# Mutating a minibinder against a DUF6919 domain-containing protein

The target was a DUF6919 domain-containing protein from Actinomycetes.

Target sequence: MTIGGLDEPWNVARSLDDLAAATIDFLEGRLQETPLHGGLPNPESLPLIPTLVAMNRAGFVTTDSQPGSINEPTRRVQRAYVEGICHEATAARIERGLLTEDLVMVSFAPGSDVDSSIVVTVSHGSPCTFLGRWSVEELDHFRNGLASLDADLDAAWAIQIFDPQWARNDRLWTAVLRALTTD

Starting binder: MEIYSLAFEIKKEENKITIKLKFLNDGKIEEAEVIVYFSEDGNEYKAELINSDDEELAEKLEEYLKKIFLR

This is the structural model for those sequences.
Amino acid sequence: MTIGGLDEPWNVARSLDDLAAATIDFLEGRLQETPLHGGLPNPESLPLIPTLVAMNRAGFVTTDSQPGSINEPTRRVQRAYVEGICHEATAARIERGLLTEDLVMVSFAPGSDVDSSIVVTVSHGSPCTFLGRWSVEELDHFRNGLASLDADLDAAWAIQIFDPQWARNDRLWTAVLRALTTD
Amino acid sequence: MEIYSLAFEIKKEENKITIKLKFLNDGKIEEAEVIVYFSEDGNEYKAELINSDDEELAEKLEEYLKKIFLR
Repeated sequence: MTIGGLDEPWNVARSLDDLAAATIDFLEGRLQETPLHGGLPNPESLPLIPTLVAMNRAGFVTTDSQPGSINEPTRRVQRAYVEGICHEATAARIERGLLTEDLVMVSFAPGSDVDSSIVVTVSHGSPCTFLGRWSVEELDHFRNGLASLDADLDAAWAIQIFDPQWARNDRLWTAVLRALTTD
Repeated sequence: MEIYSLAFEIKKEENKITIKLKFLNDGKIEEAEVIVYFSEDGNEYKAELINSDDEELAEKLEEYLKKIFLR
């Protein structure tokens, strides 16, 4: 039976840890898609892959990310960001570790709509990318393909972390990973 | 006063967002609730502190939130 069109290991995952392992397989090129994305990671994200893998190993199941950058000829500027899901204890660990880092963390408790309305990319003077929105249909699609995870997904926190300083790219990655790996 | 936004809950309405913030102030975690207004085209921005008359805090929070929500 195909639910949402997902293959192994997605359709047999039983925990957030199983999702993290599948996400690592995707990041490292062994899988060609995730429940939320078709296709390989964007080229600009290739340098981030080792860090994203380490985040997933530490219990932060990453779903989307972007480096901070600027391209003046096109007037394009990006905030660094990473978003994903995790257990409550992991969310609390990240929150505690970011207290002094001049970063912003937005948390969505289980059952909350995920939409912060925060712009992370501007091009030619206009907003063009916002932190992720998970529609009811996308959540249902994700949940239906992962039925053995319903309890974990129902209890999962959604986290969006970004550097409010446009273009800066040297703070978020190390700060989040340190928060996840320091007791 | 240094303010870091660590976690907050957002409620969206047509032209405003209500935010519950946690932030670090002189080594102590504090909380505030703020309403952010902006025009439909996003060119105007105003923040108000809910249930507080601390004008210095409101000014610092508004400045910080402008950095987050405005380019």

Every structure and outcome described here was computed, and none was measured in a laboratory.

## The first strand and the C-terminal end

Round 1 tested Y4T/A7G/I10L. Binder Tyr4 had rested against target Leu99, Thr100 and Asp102, Ala7 had a backbone hydrogen bond with target Met105, and Ile10 met target Ser116. The variant's affinity was estimated to be close to that of the starting design, which remained the running best. Thr4 kept Leu99, while Gly7 and Leu10 only grazed the target, so the lost contacts apparently mattered little.

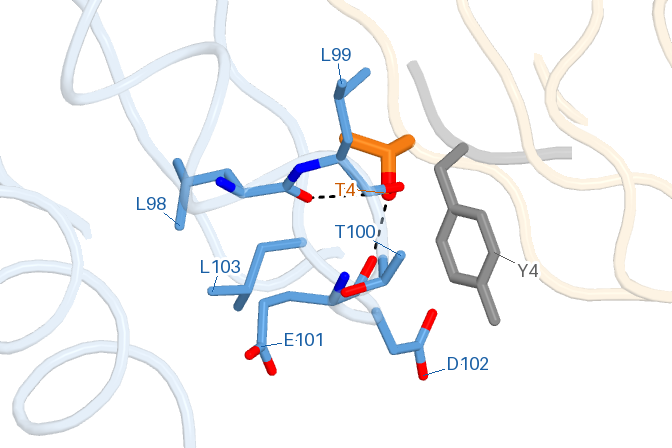
Y4T near target Leu99, Thr100 and Asp102, with the old side chain gray, the new one orange and target residues blue. Dashes in these pictures mark polar contacts in a single prediction; some don't hold up in repeat predictions, and the text doesn't count them.

Round 2 introduced K67F/R71P. Binder Lys67 had formed a salt bridge with target Asp102 and touched Arg79 and Pro164, while Arg71 lay against target Val122. Affinity was predicted to rise, and the variant became the running best. Phe67 kept the backbone hydrogen bond to target Arg79 and covered Pro164 and Gln165, and Pro71 reached target Val119, Val122 and Trp166. The added nonpolar contact plausibly outweighed the lost salt bridge.

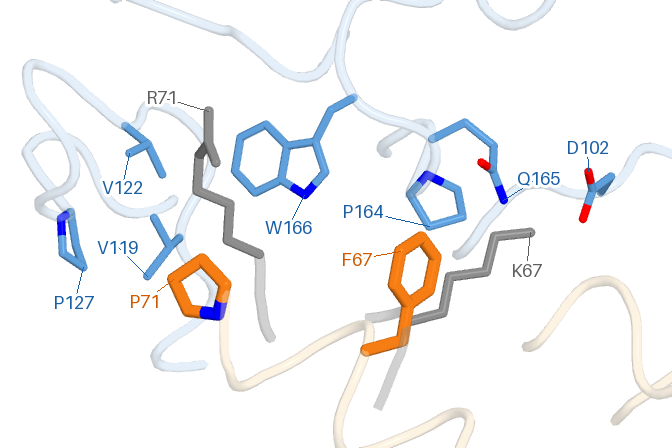
K67F/R71P among target Asp102, Val119, Val122, Pro164, Gln165 and Trp166.

## Around target Glu95 and Leu99

In round 3, S5Q/L24F replaced binder Ser5, now hydrogen-bonded to the backbone of target Leu99, Glu101 and Asp102, and Leu24, which touched target Thr100. The variant was expected to bind more weakly than the running best. Phe24 still met Thr100, but Gln5 lost the hydrogen bonds, perhaps being too long to sit against that loop.

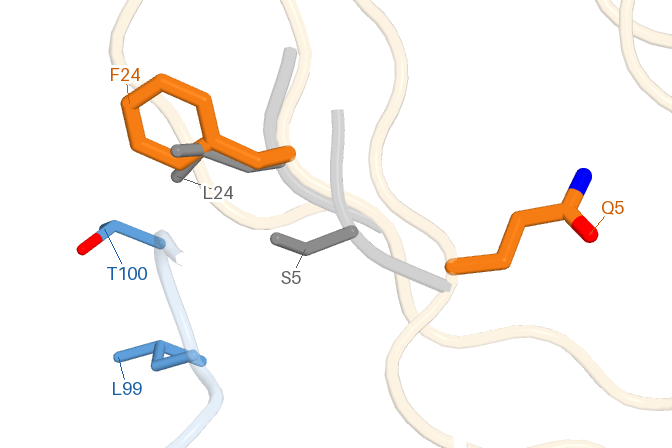
S5Q/L24F near target Leu99 and Thr100, with the old binder laid onto the new pose.

Round 4 applied E9Q/K22Y. Binder Glu9 had only brushed target Ser107, whereas Lys22, on the second strand, formed a salt bridge with target Glu95. According to the prediction, the pair made the binder worse at holding the target. Gln9 remained peripheral and Tyr22 hardly reached Glu95, making the lost charge pair the likelier cause.

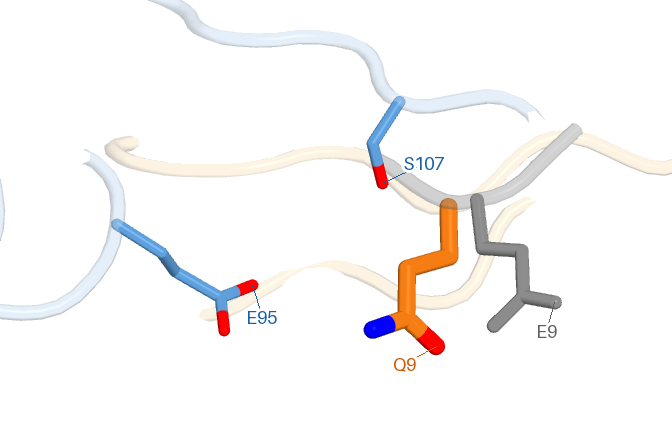
E9Q near target Glu95 and Ser107.

## The binder helix and the paired strands

Round 5 combined I29T/F67D/I68T. Binder Ile29 had touched target Leu99, Phe67 lay on Pro164 and Gln165, and Ile68 nestled among Val104, Ile118 and Phe162. The modelled variant bound more loosely. Thr29 scarcely met Leu99, Asp67 kept only its backbone bond to target Arg79, and Thr68 retained only Phe162. Polar side chains probably suited these largely nonpolar surfaces poorly.

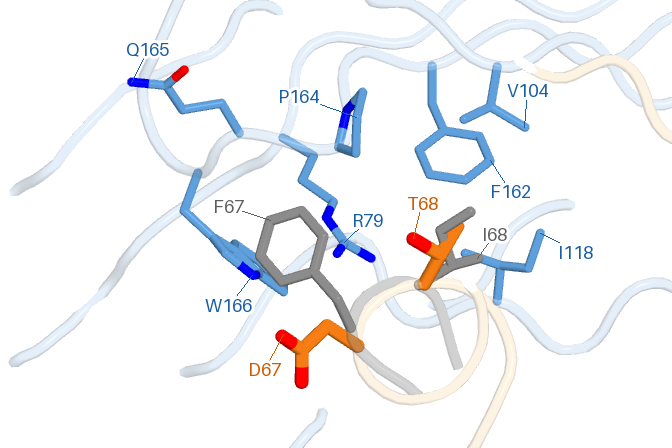
I68T and F67D beside target Arg79, Val104, Ile118, Phe162 and Pro164.

Round 6 tested F8Y/K12R/K22F. Binder Phe8 had lain against target Val104 and Val106 while its backbone paired with Met105 and Ser107. Binder Lys12 and Lys22 formed salt bridges with target Asp115 and Glu95, respectively. Predicted binding was far worse than that of the running best. Tyr8 lost both packing and pairing, and both salt bridges disappeared, although Arg12 kept a hydrogen bond to target Ser117. The tyrosine hydroxyl may have fitted badly, but the losses could not be separated.

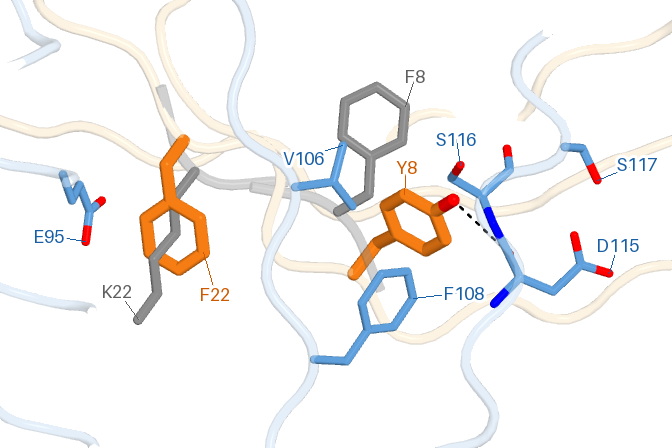
F8Y and K22F near target Glu95, Val106 and Phe108, with the old binder laid onto the new pose.

In round 7, A7T/E9M/E44K changed binder Ala7, which touched target Glu95, Glu9, which skimmed target Ser107, and Glu44, a loop residue without lasting target contact. Estimated affinity stayed close to that of the running best, which was retained. Thr7 just reached Ser107, and neither Met9 nor Lys44 engaged the target, suggesting that these side chains contributed little.

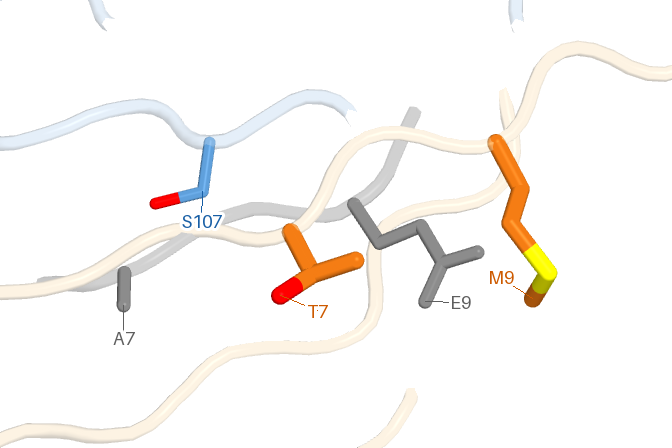
A7T and E9M near target Ser107, with the old binder laid onto the new pose.

Round 8 introduced Y64F/I68L in the helix. Binder Tyr64 had lightly touched target Val104, and Ile68 contacted Val104, Ile118 and Phe162. Affinity was predicted to fall. Phe64 stayed marginal, while Leu68 kept Val104 and Phe162 but lost Ile118. Since leucine and isoleucine are isomers, this site may have been sensitive to shape as well as hydrophobicity.

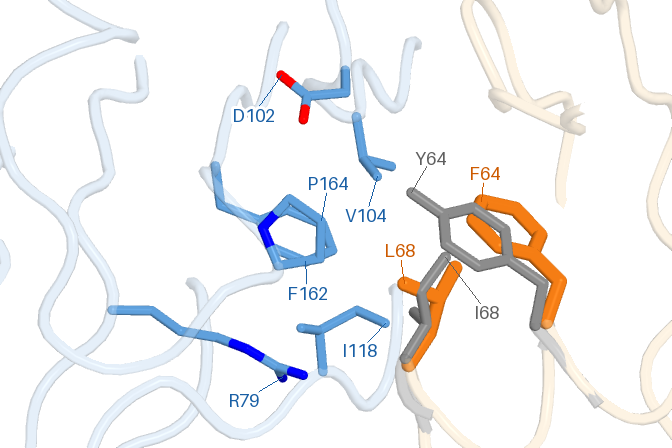
I68L and Y64F near target Val104, Ile118 and Phe162.

Round 9 applied S5D/L6Q/A7K. Binder Ser5 had bonded to the target loop from Leu99 to Asp102, Leu6 paired with target Leu103 and Met105 and touched Val104, and Ala7 met target Glu95. The variant was expected to bind more weakly. Lys7 gained a salt bridge with Glu95, but Asp5 lost the loop bonds and Gln6 kept only the Met105 pairing. The new charge pair apparently could not compensate for a loosened strand.

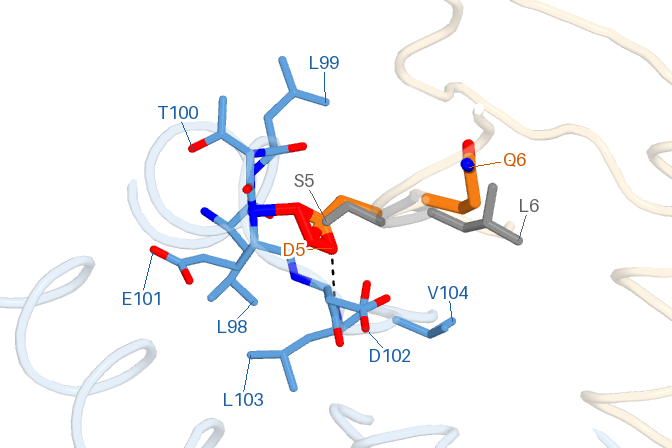
S5D and L6Q along target Leu99 through Val104.

Round 10 tested S5D/F67L, replacing the same loop-bound serine and the binder phenylalanine that covered target Pro164 and Gln165. According to the prediction, the binder became worse at holding the target. Asp5 bonded to the backbone of target Asp102 but brought the two negative charges together, and Leu67 only grazed target Arg79. Either repulsion or the missing ring could have been responsible.

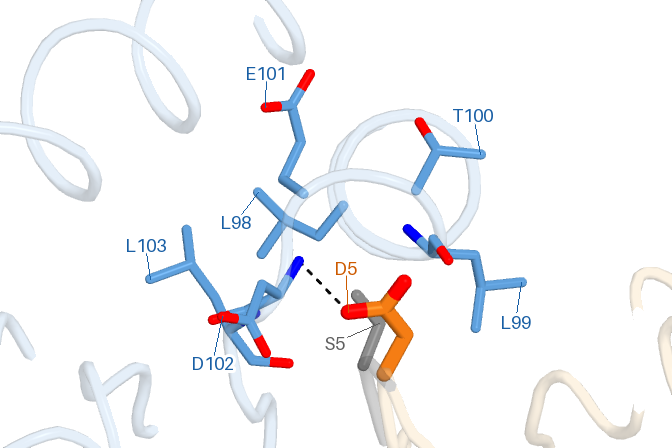
S5D beside target Leu99, Thr100 and Asp102.

## Along the target strand at Val106

Round 11 combined F8M/E9Q. Binder Phe8 had contacted target Val104 and Val106 and paired with Met105 and Ser107, while Glu9 brushed Ser107. The modelled variant bound more tightly and became the running best. Met8 preserved the pairing and the Val106 contact, and Gln9 lightly touched target Ser107 and Trp157. Flexible methionine may have fitted more easily than a ring, although the contacts did not clearly explain the gain.

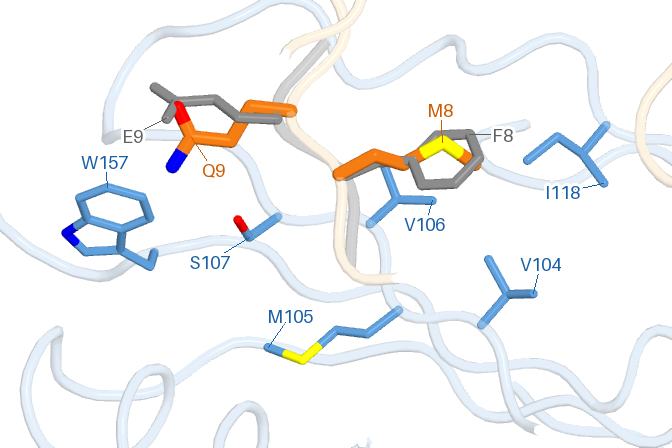
F8M/E9Q near target Val104, Met105, Val106, Ser107 and Trp157.

In round 12, A7T/I10E/I29V replaced binder Ala7, next to target Glu95, Ile10, against target Val106 and Ser116, and Ile29, against target Leu99. Predicted binding was better than that of the running best, and all three mutations were carried forward. Val29 kept Leu99, while Thr7 and Glu10 made only slight contacts. The pose shifted, however: binder Tyr4 now paired with target Met105, and Ser5 hydrogen-bonded to target Glu95. This realignment of the strands may have mattered more than any new side-chain contact.

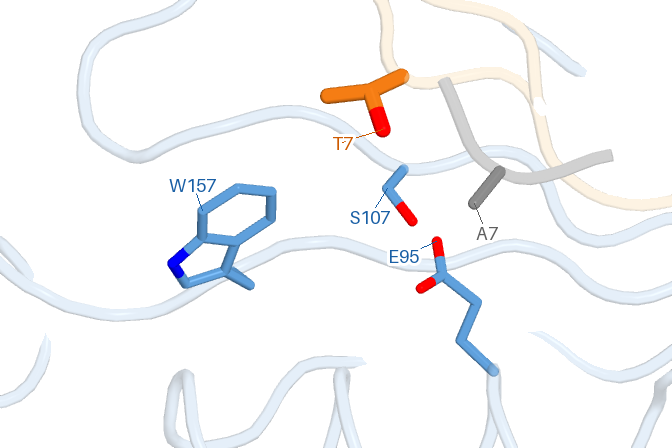
A7T near target Glu95, Ser107 and Trp157, with the old binder laid onto the new pose.

Round 13 tested S5G/M8Y. Binder Ser5 had bonded to target Glu95, and Met8 now lay among target Val106, Phe108 and Val114 while pairing with Ser107. Affinity was estimated to be far lower than that of the running best. The pose moved, Gly5 lost Glu95, and Tyr8 traded Val114 for Ser116 and lost its pairing. As in round 6, tyrosine here seemed to disturb the strand, which glycine may have destabilized further.

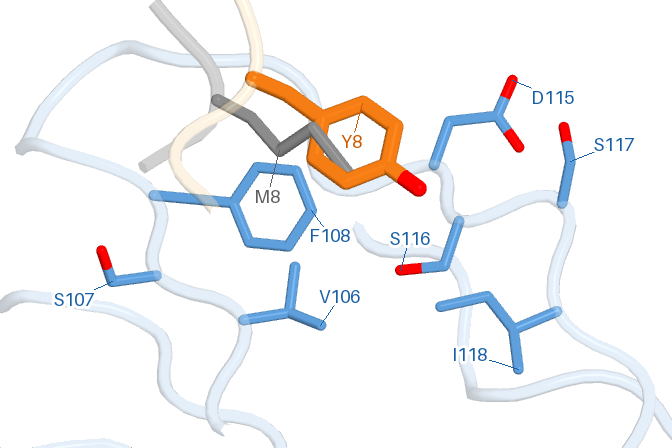
M8Y near target Val106, Ser107, Phe108 and Ser116.

Round 14 introduced M8F/F69Y, changing that same methionine and binder Phe69, which rested on target Ile118. Affinity was predicted to fall. Tyr69 kept Ile118 and added target Ser117. Phe8 preserved the Ser107 pairing, but both it and binder Ile17 were out of contact with target Val114. Together with round 11, this suggested a preference for methionine over a ring, though neither round isolated position 8.

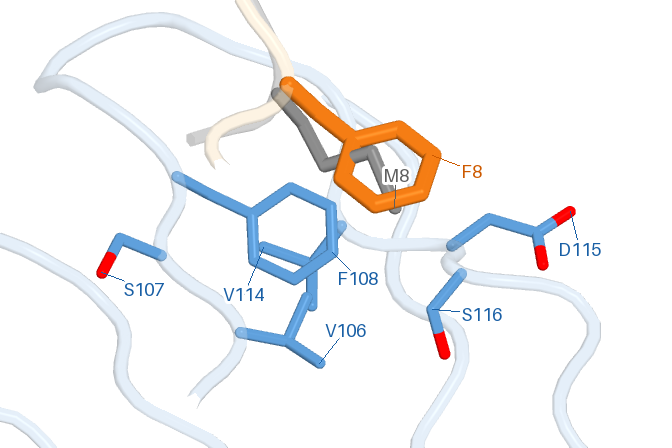
M8F near target Val106, Phe108, Val114 and Ser116.

## The patches at target Phe162 and Leu99

Round 15 applied E10V/I68Y. Binder Glu10 had skimmed target Val114, and Ile68 contacted target Val104 and Phe162, with a backbone bond to Arg79. The variant was expected to bind far more weakly. In a shifted pose, Val10 met target Val106 and Phe108 and paired with Ser107, as Met8 had in the running best, while Tyr68 added Pro164 but lost the Arg79 bond. The strand may have slipped out of its favored alignment, and tyrosine may have crowded the helix site.

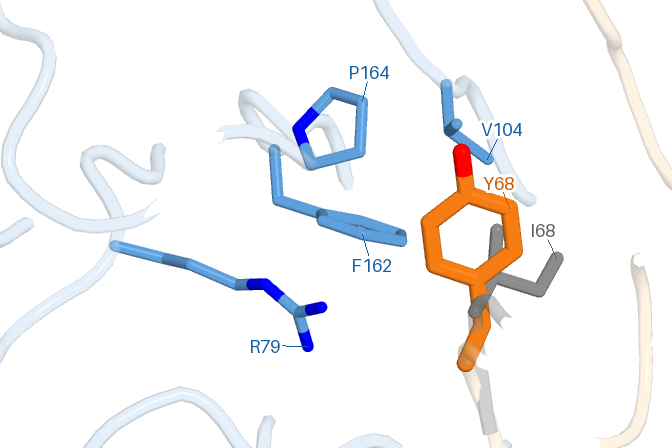
I68Y among target Arg79, Val104, Phe162 and Pro164.

Round 16 tested L24V/L65F. Binder Leu24 had spanned target Leu99 and Thr100, whereas Leu65 had no persistent target contact. According to the prediction, the binder became worse at holding the target. Val24 reached only Leu99, and binder Pro71 lost target Val119. Valine may have been too short, or Phe65, still out of contact, may have disturbed the helix.

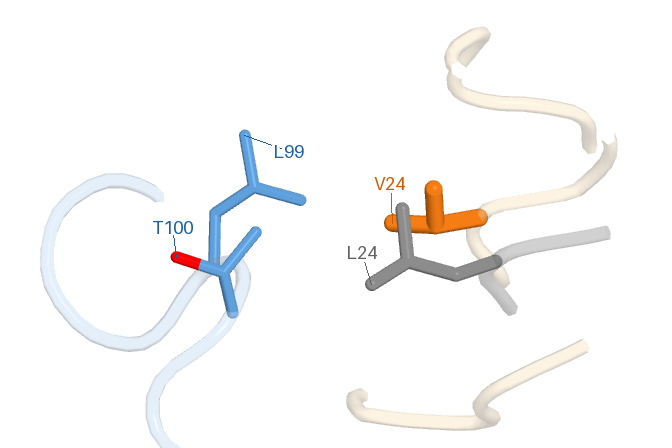
L24V beside target Leu99 and Thr100.

Round 17 combined L6E/I68Y. Binder Leu6 had paired with target Met105 and Ser107, and Ile68 sat against target Val104 and Phe162. The variant was predicted to bind far more loosely. It could not be placed reliably on the target, so no new contacts could be assigned. A charge in the pairing strand and a bulky ring in the helix may have upset both anchors together.

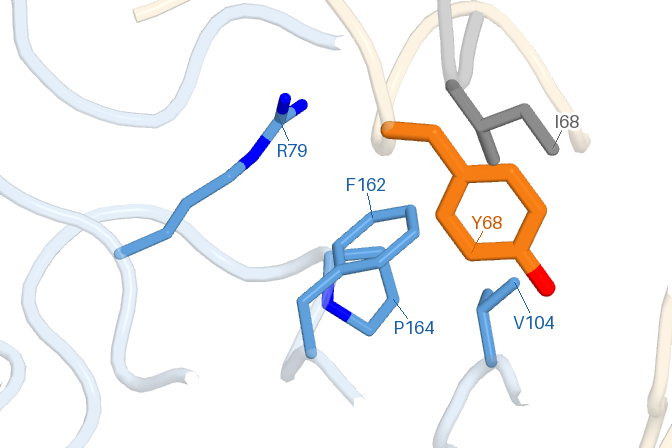
I68Y with target Arg79, Val104, Phe162 and Pro164.

## What the target wants from a binder

The overall best design came from round 12 and carried A7T/F8M/E9Q/I10E/I29V/K67F/R71P. Its predicted binding was far better than that of the starting design, and its interface was modelled with confidence.

Final binder: MEIYSLTMQEKKEENKITIKLKFLNDGKVEEAEVIVYFSEDGNEYKAELINSDDEELAEKLEEYLKFIFLP

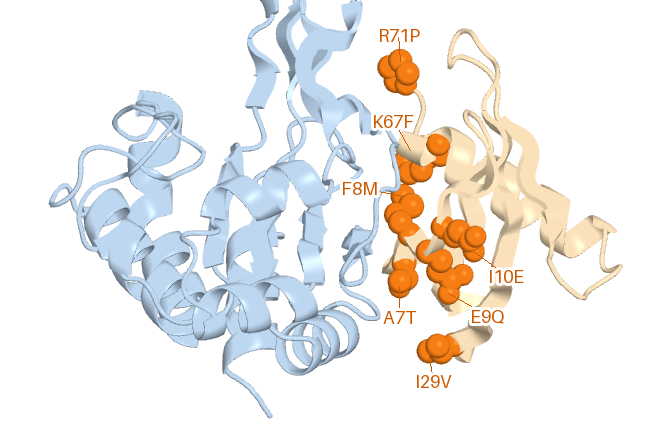
The whole final complex, with the target pale blue, the binder pale orange and side chains that differ from the start as orange spheres.

Because mutations always came in groups, preferences at single positions remained inferences. The predictions favored a binder strand whose backbone paired with target Met105 and Ser107 through Tyr4, Leu6 and Met8, with the flexible, nonpolar methionine lying against target Val106, Phe108 and Val114. Nearby, they favored a small hydroxyl at binder position 5 and a positive charge at 22, both facing target Glu95, along with aliphatic Leu24 and Val29 over target Leu99.

At the binder's C-terminal end, the predictions favored nonpolar side chains of particular shapes: Phe67 on target Pro164, Ile68 against Val104 and Phe162, Phe69 on Ile118, and Pro71 on Val119. Backbone bonds from positions 67 and 68 to target Arg79 completed this anchor.

Binder positions 7 and 9 appeared more tolerant. The changes to avoid, judging by predicted binding, were tyrosine at 8, aromatic rings at 22, polar or charged residues at 6, smaller side chains at 67, and any of the tested replacements for Ser5, Leu24 or Ile68.